The target is a MOSC domain-containing protein from Clostridia.

Target sequence: MSREKSSRVSALYILAGKGKPGRKTKAVEVVEGKGIPGDAHFEDARAPVSIAAADIEDWMAGQDTQGLCFERFKANLWIRIPQEELKRVGKGTQLTCGEAVLEITNGKGRCFPECARVKQGLPCLLREACWYAVCVSGGIIREGDLVEIRQKNNE

Starting minibinder sequence: QQQQRHLTAEEREDLREIFRLLRRLYRKEPEDELLRMIRRLRRMVRRGSDPREVVAYGWRVSPEASDDRPPDEELFDAMERLHRRVQQQ

Folding the sequences together gives this model.
């Protein structure tokens, strides 16, 4: 008997707006072509869903130099993802999370010049391990659900 | 110690565009924190705060510093233009 390494949903949040605390929940619905009902970006066609690797929290806590984003960083969907799988996630990657299929559109974009890490030339895991996604096929995502990672052809 | 300096006419014009874009963002996502940011930036400009302090505050508290969504590119570009101009003075 053998067991493959797997990625799993570790936490889910509905984010009502900038500057407001996220609402942690055990399940969310994601609507095809949209995002999560109740989320500030439910109708945002560019970036309806935000995703982060769960390792980011411990990584941020271990840094001597705080990044500008660290204190306020939030995401809808947190996933525990093995390091070798993390390297495979990029634009066009599809994630099957519970009943939903999400497609990665892009990662964290531009960093702000006043960030202490930018000024010091330090790397930032937030640039490599958080993403935005669109909902290709809707459904319910629950804490603990398996996450299957599929690469898109030609990417 | 840093010496105080005043905003130039060009820097004030850059800031007017940034305020326009911030108000547009507020209409799309009306949040108390964003409104407080806009008001504080206006007070700094009215008091004649050092432009370097205005730029630093704008980046530090910008709603675009949240990583839960991509930044508004037009606002980001406007802030970069002001930042570059302030650095060159």
């Amino acid at each position: 008997m053998s067991r493959e390494k797997s990625s799993r949903v570790s936490a889910l949040y509905i984010l009502a707006g900038k500057g407001k605390p996220g609402r942690k929940t055990k399940a969310v619905e994601v609507v095809e072509g949209k995002g999560i009902p109740g989320d500030a970006h439910f109708e945002d066609a560019r970036a309806p869903v935000s995703i982060a690797a769960a390792d980011i929290e411990d990584w941020m806590a271990g840094q001597d130099t705080q990044g500008l984003c660290f204190e306020r960083f939030k995401a809808n969907l947190w996933i525990r993802i093995p390091q070798e799988e993390l390297k495979r996630v990029g634009k066009g990657t599809q994630l099957t999370c519970g009943e939903a299929v999400l497609e990665i559109t892009n990662g964290k974009g531009r960093c702000f010049p006043e960030c202490a890490r930018v000024k010091q030339g330090l790397p930032c895991l937030l640039r490599e391990a958080c993403w935005y996604a669109v909902c290709v096929s809707g459904g319910i995502i629950r804490e603990g659900d398996l996450v299957e990672i599929r690469q898109k052809n030609n990417e | 110690q840093q010496q105080q300096r005043h905003l130039t006419a060009e820097e004030r014009e850059d800031l007017r565009e940034i305020f326009r874009l911030l108000r547009r963002l507020y209409r799309k996502e009306p949040e108390d924190e964003l409104l407080r940011m806009i008001r504080r930036l206006r007070r700094m400009v009215r008091r004649g705060s050092d432009p370097r302090e205005v730029v630093a505050y704008g980046w530090r508290v910008s709603p675009e510093a949240s990583d839960d969504r991509p930044p508004d590119e037009e606002l980001f570009d406007a802030m970069e233009r002001l930042h570059r101009r302030v650095q060159q003075q």

All structures and outcomes described here are computed predictions, not experimental measurements.

The replacement p.Ala65Gly in the binder, when compared with the starting design, produces looser predicted binding. Ala65, in helix 3, rests against target Leu68 and Phe112, whereas the glycine variant cannot be placed reliably on the target. Removing the methyl group may cost both nonpolar contact and helix stability. The starting design remains the current lead.

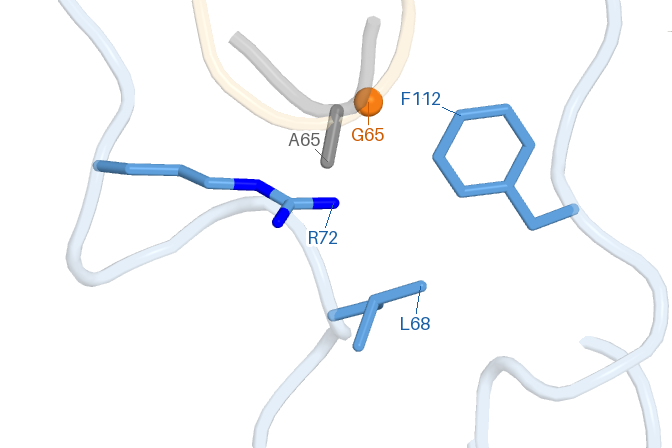
Close-up of p.Ala65Gly, with the old side chain in gray, the new residue in orange and target Leu68, Arg72 and Phe112 in blue. Here and below, any dashes link polar atoms that lie close in one sampled model; the description keeps to bonds found in a majority of the models.

The predicted effect of p.Pro71Gln is improved target engagement. Pro71, in the loop between helices 3 and 4, has no consistent partner. Glutamine lies against target Gly109 and Arg110 and hydrogen-bonds to the Arg110 backbone, which a proline side chain cannot do. This plausibly helps, although contacts also shift elsewhere, with binder Ser62 meeting target Phe112 as binder Ala65 leaves it. This variant becomes the current lead.

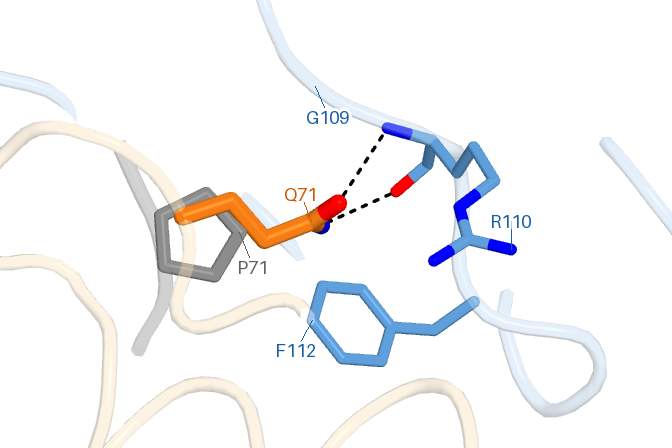
The p.Pro71Gln site with target Gly109, Arg110 and Phe112.

With p.Trp59Leu, the binder is predicted to underperform the current lead by a wide margin. Trp59, in helix 3, spans target Phe112, Pro113 and Glu114, and no reliable bound arrangement emerges with leucine. The smaller side chain probably cannot cover this patch as the broad indole ring does, despite being hydrophobic. Trp59 is retained.

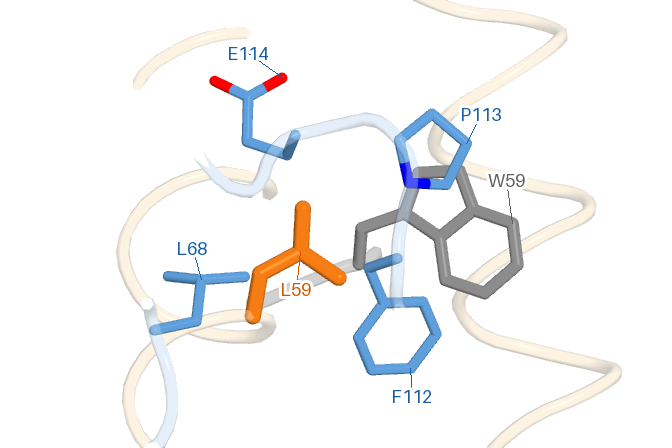
The p.Trp59Leu site with target Leu68, Phe112, Pro113 and Glu114.

Binding after p.Pro63Ala and p.Glu73Asp is predicted to be stronger. Ala63 keeps proline's contacts with target Leu68 and Phe112 and adds a backbone hydrogen bond to target Arg72. In helix 4, the shorter Asp73 preserves the salt bridge to target Arg110. Removing proline may let helix 3 settle more favorably, but neither replacement is tested alone. Both are carried forward.

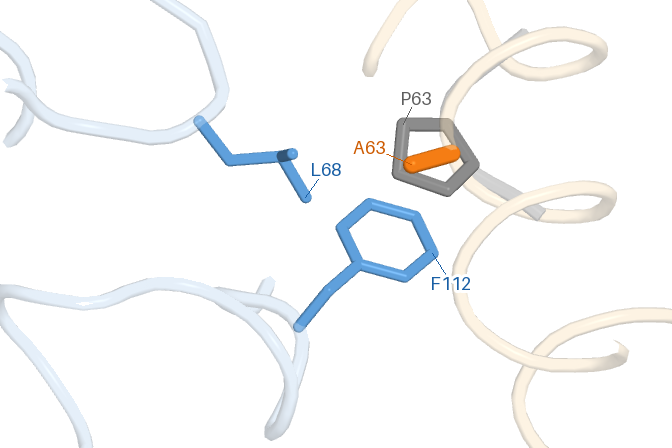
The p.Pro63Ala site with target Leu68 and Phe112.

Combining p.Glu31Tyr and p.Asp73Tyr produces looser modelled binding than that of the current lead. Loop residue 31 touches target Lys18 and Gly19 in either form. Tyr73 contacts target Gly109 and Arg110 and hydrogen-bonds to the Arg110 backbone, but gives up the salt bridge. The lost charge pairing is a likely cost, though Tyr31 may contribute. Neither replacement is kept.

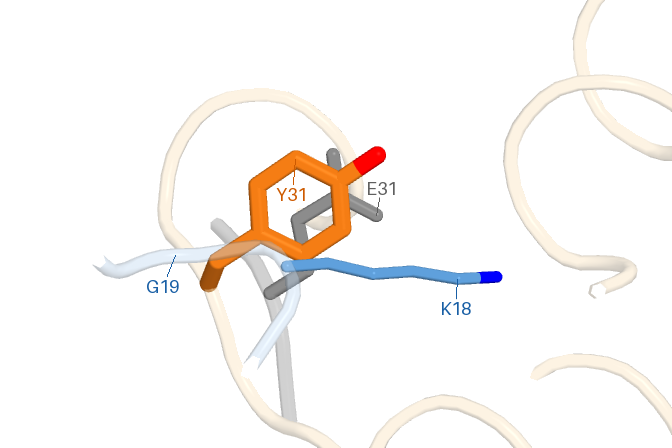
The p.Glu31Tyr site with target Lys18 and Gly19.

The joint effect of p.Glu29Asp and p.Asp67Gly is greatly improved engagement in the prediction. Loop residue 29 stays against target Lys18, now hydrogen-bonding through its own backbone. Loop residue 67 exchanges hydrogen bonds to target His41 and Tyr132 for a backbone bond to target Arg72, while binder Asp68 picks up His41 and binder Pro70 meets Tyr132. Glycine's flexibility may allow the loop to reseat, but the gain belongs to the pair. Both enter the current lead.

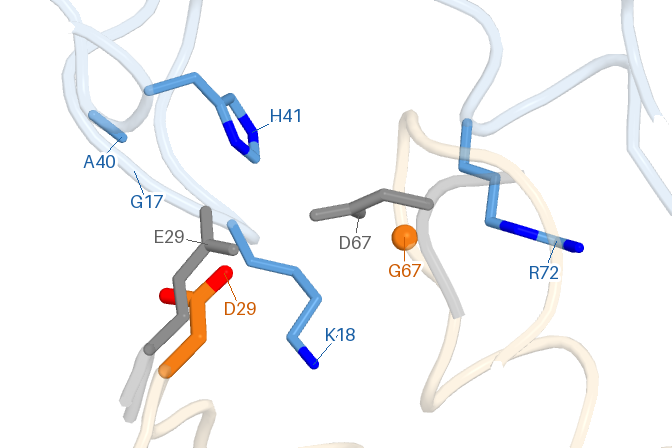
The p.Glu29Asp and p.Asp67Gly sites with target Gly17, Lys18, Ala40, His41 and Arg72.

Carrying p.Arg47Asn and p.Glu64Ala, the binder is expected to perform much like the current lead. Position 47, in helix 2, has no lasting contact with the target before or after. In helix 3, Glu64 only grazes target Lys18 and Arg72, while Ala64 rests on Arg72. New salt bridges from binder Asp29, Glu31 and Glu33 may offset lost backbone hydrogen bonds to target Arg72. The variant is not adopted.

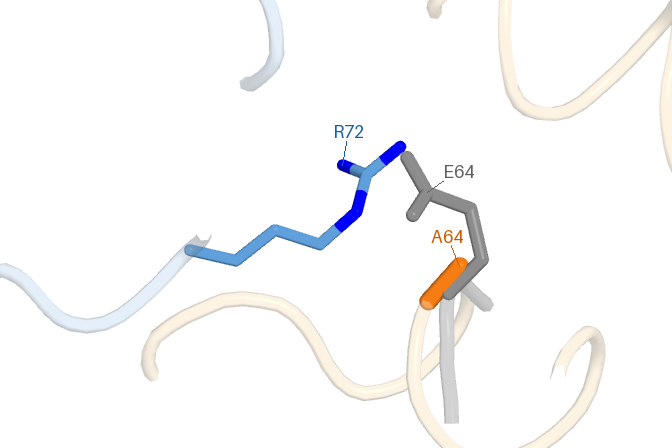
The p.Glu64Ala site with target Arg72.

Computed binding after p.Ala63Tyr and p.Gln71Trp is weaker. Tyr63 extends alanine's contacts, reaching target Cys69 and adding hydrogen bonds to target Arg72 and the Leu68 backbone. Trp71 abandons target Gly109, Arg110 and Phe112 for Asp44, Arg46 and Ala47, and binder Asp29 and Glu31 lose contact with target Lys18. The bulky rings may gain local contact at the price of displacing the binder. Both are discarded.

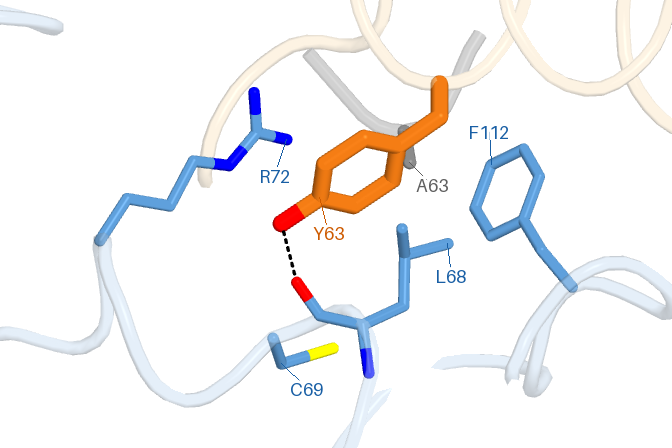
The p.Ala63Tyr site with target Leu68, Cys69, Arg72 and Phe112.

Compared with the current lead, p.Asp29Ser with p.Asp68Glu produces much looser predicted binding. Ser29 still touches target Lys18 but lacks the backbone hydrogen bond. Binder Glu68 trades a hydrogen bond to target His41 for a salt bridge to target Lys74, and neighboring Gly67 loses its bond to target Arg72. The longer acid may pull the loop out of position, although its effect cannot be separated from that of Ser29. Both aspartates stay.

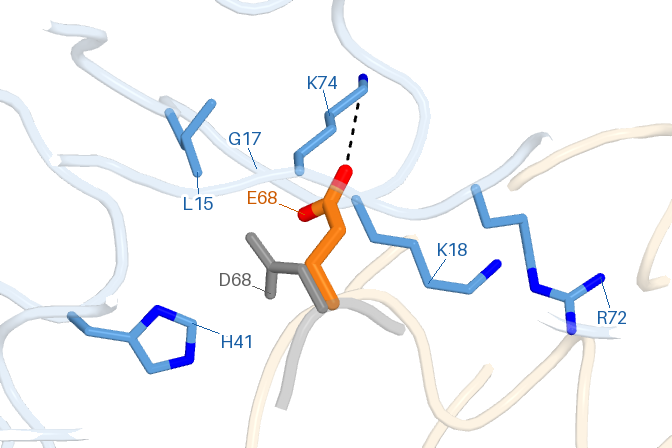
The p.Asp68Glu site with target Leu15, Gly17, Lys18, His41, Arg72 and Lys74.

The modelled effect of p.Glu64Ala with p.Gln71Pro is improved engagement. Residue 64 remains at the fringe of target Lys18 and Arg72. The restored Pro71 keeps contact with target Phe112 but not Gly109 or Arg110. Several backbone hydrogen bonds disappear, while binder Asp29 and Glu31 form salt bridges with target Lys18 and Arg72, respectively. Because glutamine was favored earlier, the preference at 71 may depend on context, with proline perhaps steadying a loop that now contains Gly67. This variant becomes the current lead.

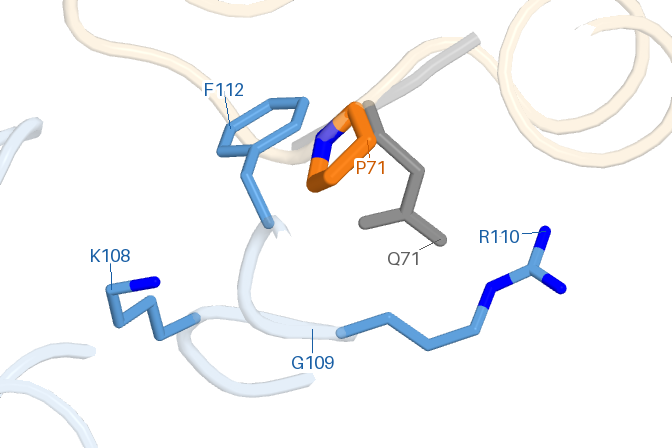
The p.Gln71Pro site with target Lys108, Gly109, Arg110 and Phe112.

With p.Ala63Val and p.Glu80Gln, the binder is predicted to underperform the current lead. Val63 meets target Leu68 and Phe112 just as alanine does, while neutral Gln80, in helix 4, loses the salt bridge to target Arg110 and only brushes it. The missing charge, or the poorer fit of a beta-branched residue in a helix, could be responsible. The current lead is unchanged.

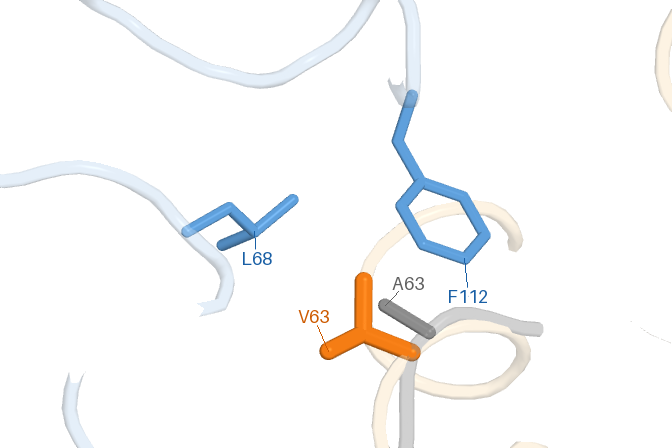
The p.Ala63Val site with target Leu68 and Phe112.

Binding after p.Ala63Lys and p.Ala65Trp is expected to be far weaker. Lys63 retains contact with target Leu68 and Phe112 but brings a charge to this nonpolar patch. Trp65 forms a backbone hydrogen bond to target Lys18, which alanine scarcely reaches, yet binder Asp29 loses its hydrogen bonds to Lys18 and its contact with target Gly17. Crowding along helix 3 is a plausible cause. Both alanines are retained.

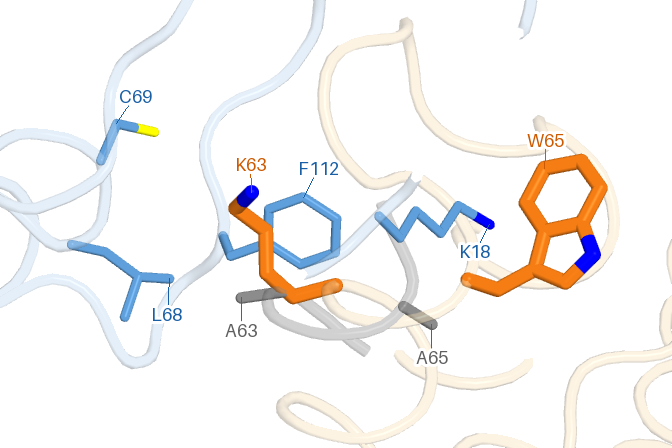
The p.Ala63Lys and p.Ala65Trp sites with target Lys18, Leu68, Cys69 and Phe112.

Introducing p.Glu31Phe and p.Phe76Glu produces much looser computed binding than that of the current lead. Phe31 stays beside target Lys18 and Gly19 but cannot form the salt bridge to target Arg72. In helix 4, Phe76 covers target Arg110, Cys111 and Phe112, whereas Glu76 touches only Arg110, without a salt bridge. This suggests that position 76 needs nonpolar surface despite the nearby positive charge, though its effect is not isolated. Neither replacement is kept.

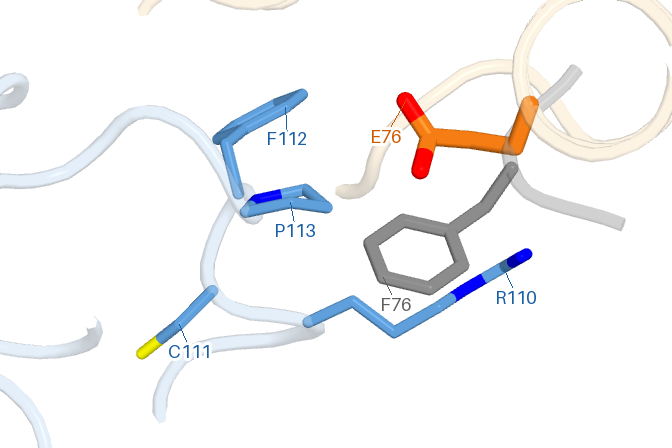
The p.Phe76Glu site with target Arg110, Cys111, Phe112 and Pro113.

Predicted engagement with p.Glu31Ser and p.Ala56Ile is comparable to that of the current lead. Ser31 keeps contact with target Lys18 but loses Gly19 and the Arg72 salt bridge. Ile56, in helix 3, settles against target Glu114, which alanine only skims, as binder Arg60 withdraws from it. Either the changes offset each other or the salt bridge from position 31 matters little. The current lead stands.

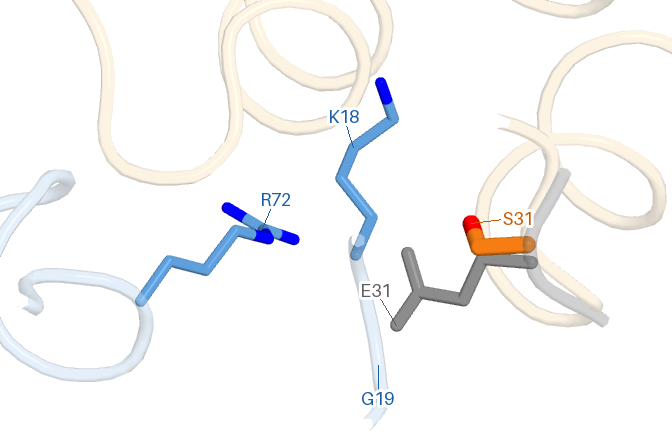
The p.Glu31Ser site with target Lys18, Gly19 and Arg72.

Bearing p.Glu33Tyr and p.Ala64Glu, the binder is expected to underperform the current lead. Glu33, in helix 2, forms a salt bridge with target Arg72, whereas Tyr33 finds no stable partner, and binder Glu31 also loses its bridge to that arginine. Position 64 stays marginal to the interface. Loss of charge pairing around target Arg72 is a reasonable explanation, although Glu64 may share responsibility. The variant is set aside.

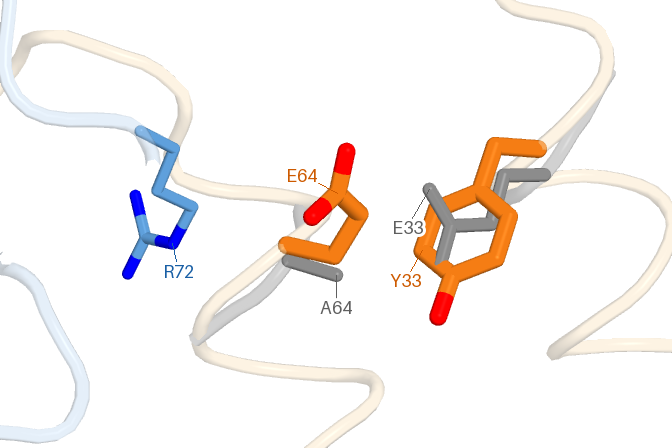
The p.Ala64Glu and p.Glu33Tyr sites with target Arg72.

Modelled binding after p.Glu31Asp is about the same. The shorter acid no longer reaches target Gly19 but maintains the contact with target Lys18 and the salt bridge to target Arg72, to which binder Ala64 adds a backbone hydrogen bond. The length of the acid appears unimportant here. Glu31 remains in the current lead.

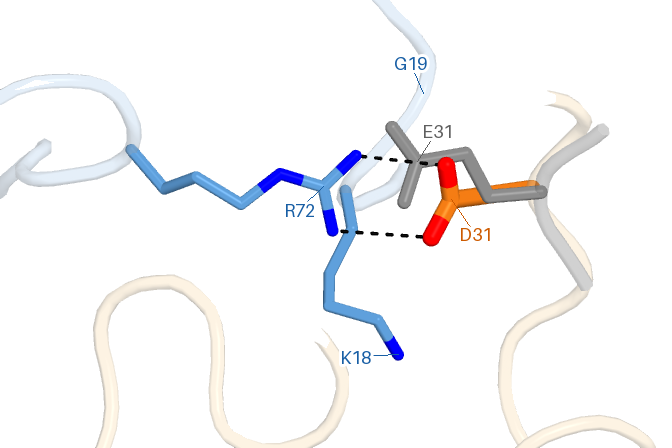
The p.Glu31Asp site with target Lys18, Gly19 and Arg72.

Relative to the current lead, p.Glu31Ile with p.Arg69Ile produces far looser predicted binding. Ile31 loses the salt bridge to target Arg72. In the loop, Ile69 still lies against target His41 and Tyr132 and adds a backbone bond to the latter, but lacks arginine's hydrogen bonds to the backbone of target Ala47 and Pro48. Since the Ser31 variant tolerates losing the same salt bridge, removal of arginine's long, hydrogen-bonding side chain is the likelier cause. Both replacements are rejected.

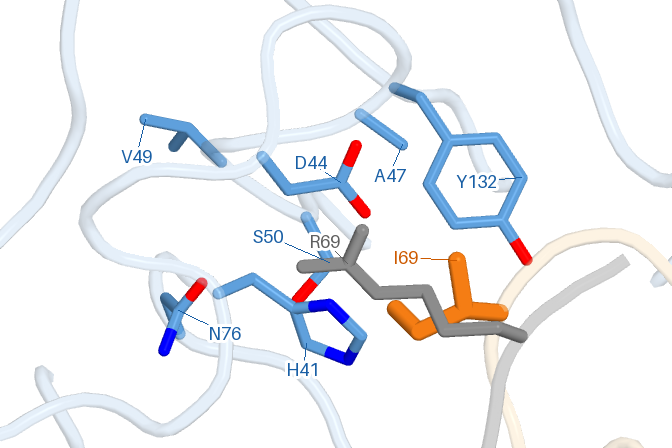
The p.Arg69Ile site with target His41, Asp44, Ala47, Val49, Ser50, Asn76 and Tyr132.

With p.Ser62Val, the binder is predicted to perform like the current lead. Serine and valine both touch target Phe112 from helix 3. Binder His83 gains contact with target Pro113, while binder Glu80 loses its salt bridge to target Arg110. The added nonpolar surface seems to bring no net benefit, and Ser62 is kept.

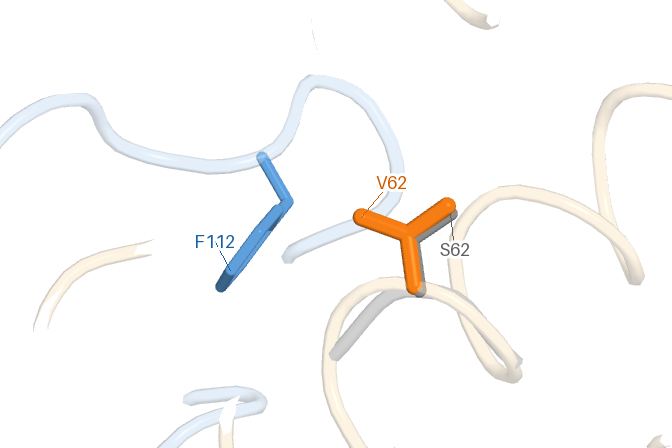
The p.Ser62Val site with target Phe112.

The best design overall is the lead established by p.Glu64Ala with p.Gln71Pro, and it is predicted to bind far better than the starting design. It carries p.Glu29Asp, p.Pro63Ala, p.Glu64Ala, p.Asp67Gly and p.Glu73Asp, with position 71 back at its original proline.

Final sequence: QQQQRHLTAEEREDLREIFRLLRRLYRKDPEDELLRMIRRLRRMVRRGSDPREVVAYGWRVSAAASGDRPPDDELFDAMERLHRRVQQQ

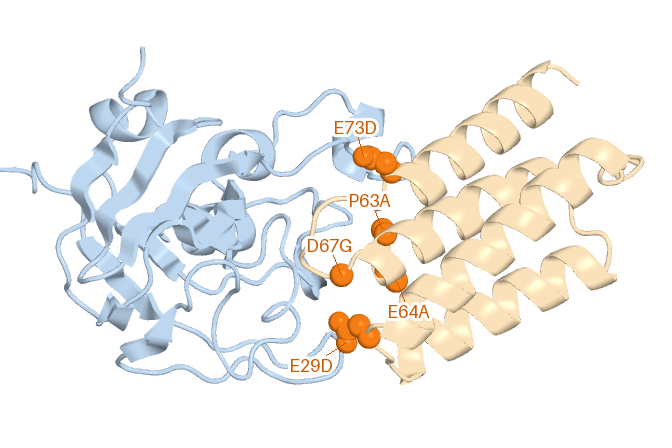
The final complex, with the target in pale blue, the binder in pale orange and side chains that differ from the start as orange spheres.

Against this target, the predictions favor aromatic contact around target Phe112, supplied by binder Trp59 and Phe76, with the most direct evidence for Trp59. They also favor acids facing the target's basic residues: binder Asp73, Asp77 and Glu80 at Arg110, binder Glu33 at Arg72, and binder Asp29 at Lys18. In the binder's helix 3, alanine is preferred at 63 and 65 and suits 64. The following loop fares best with a flexible Gly67, a short acid at 68, and Arg69 reaching the target backbone. Binder position 31 accepts aspartate and apparently serine, 62 accepts valine, and the choice between proline and glutamine at 71 seems to depend on the surrounding sequence.

The predictions disfavor leucine at binder position 59 and glycine at 65. On the less certain evidence of paired replacements, they also disfavor bulk at 63 or 65, tryptophan at 71, large hydrophobic residues at 31, glutamate at 68 or 76, isoleucine at 69, and removal of the charge at 29, 33, 73 or 80. A larger side chain that adds local contacts tends not to be favored when established contacts elsewhere are lost.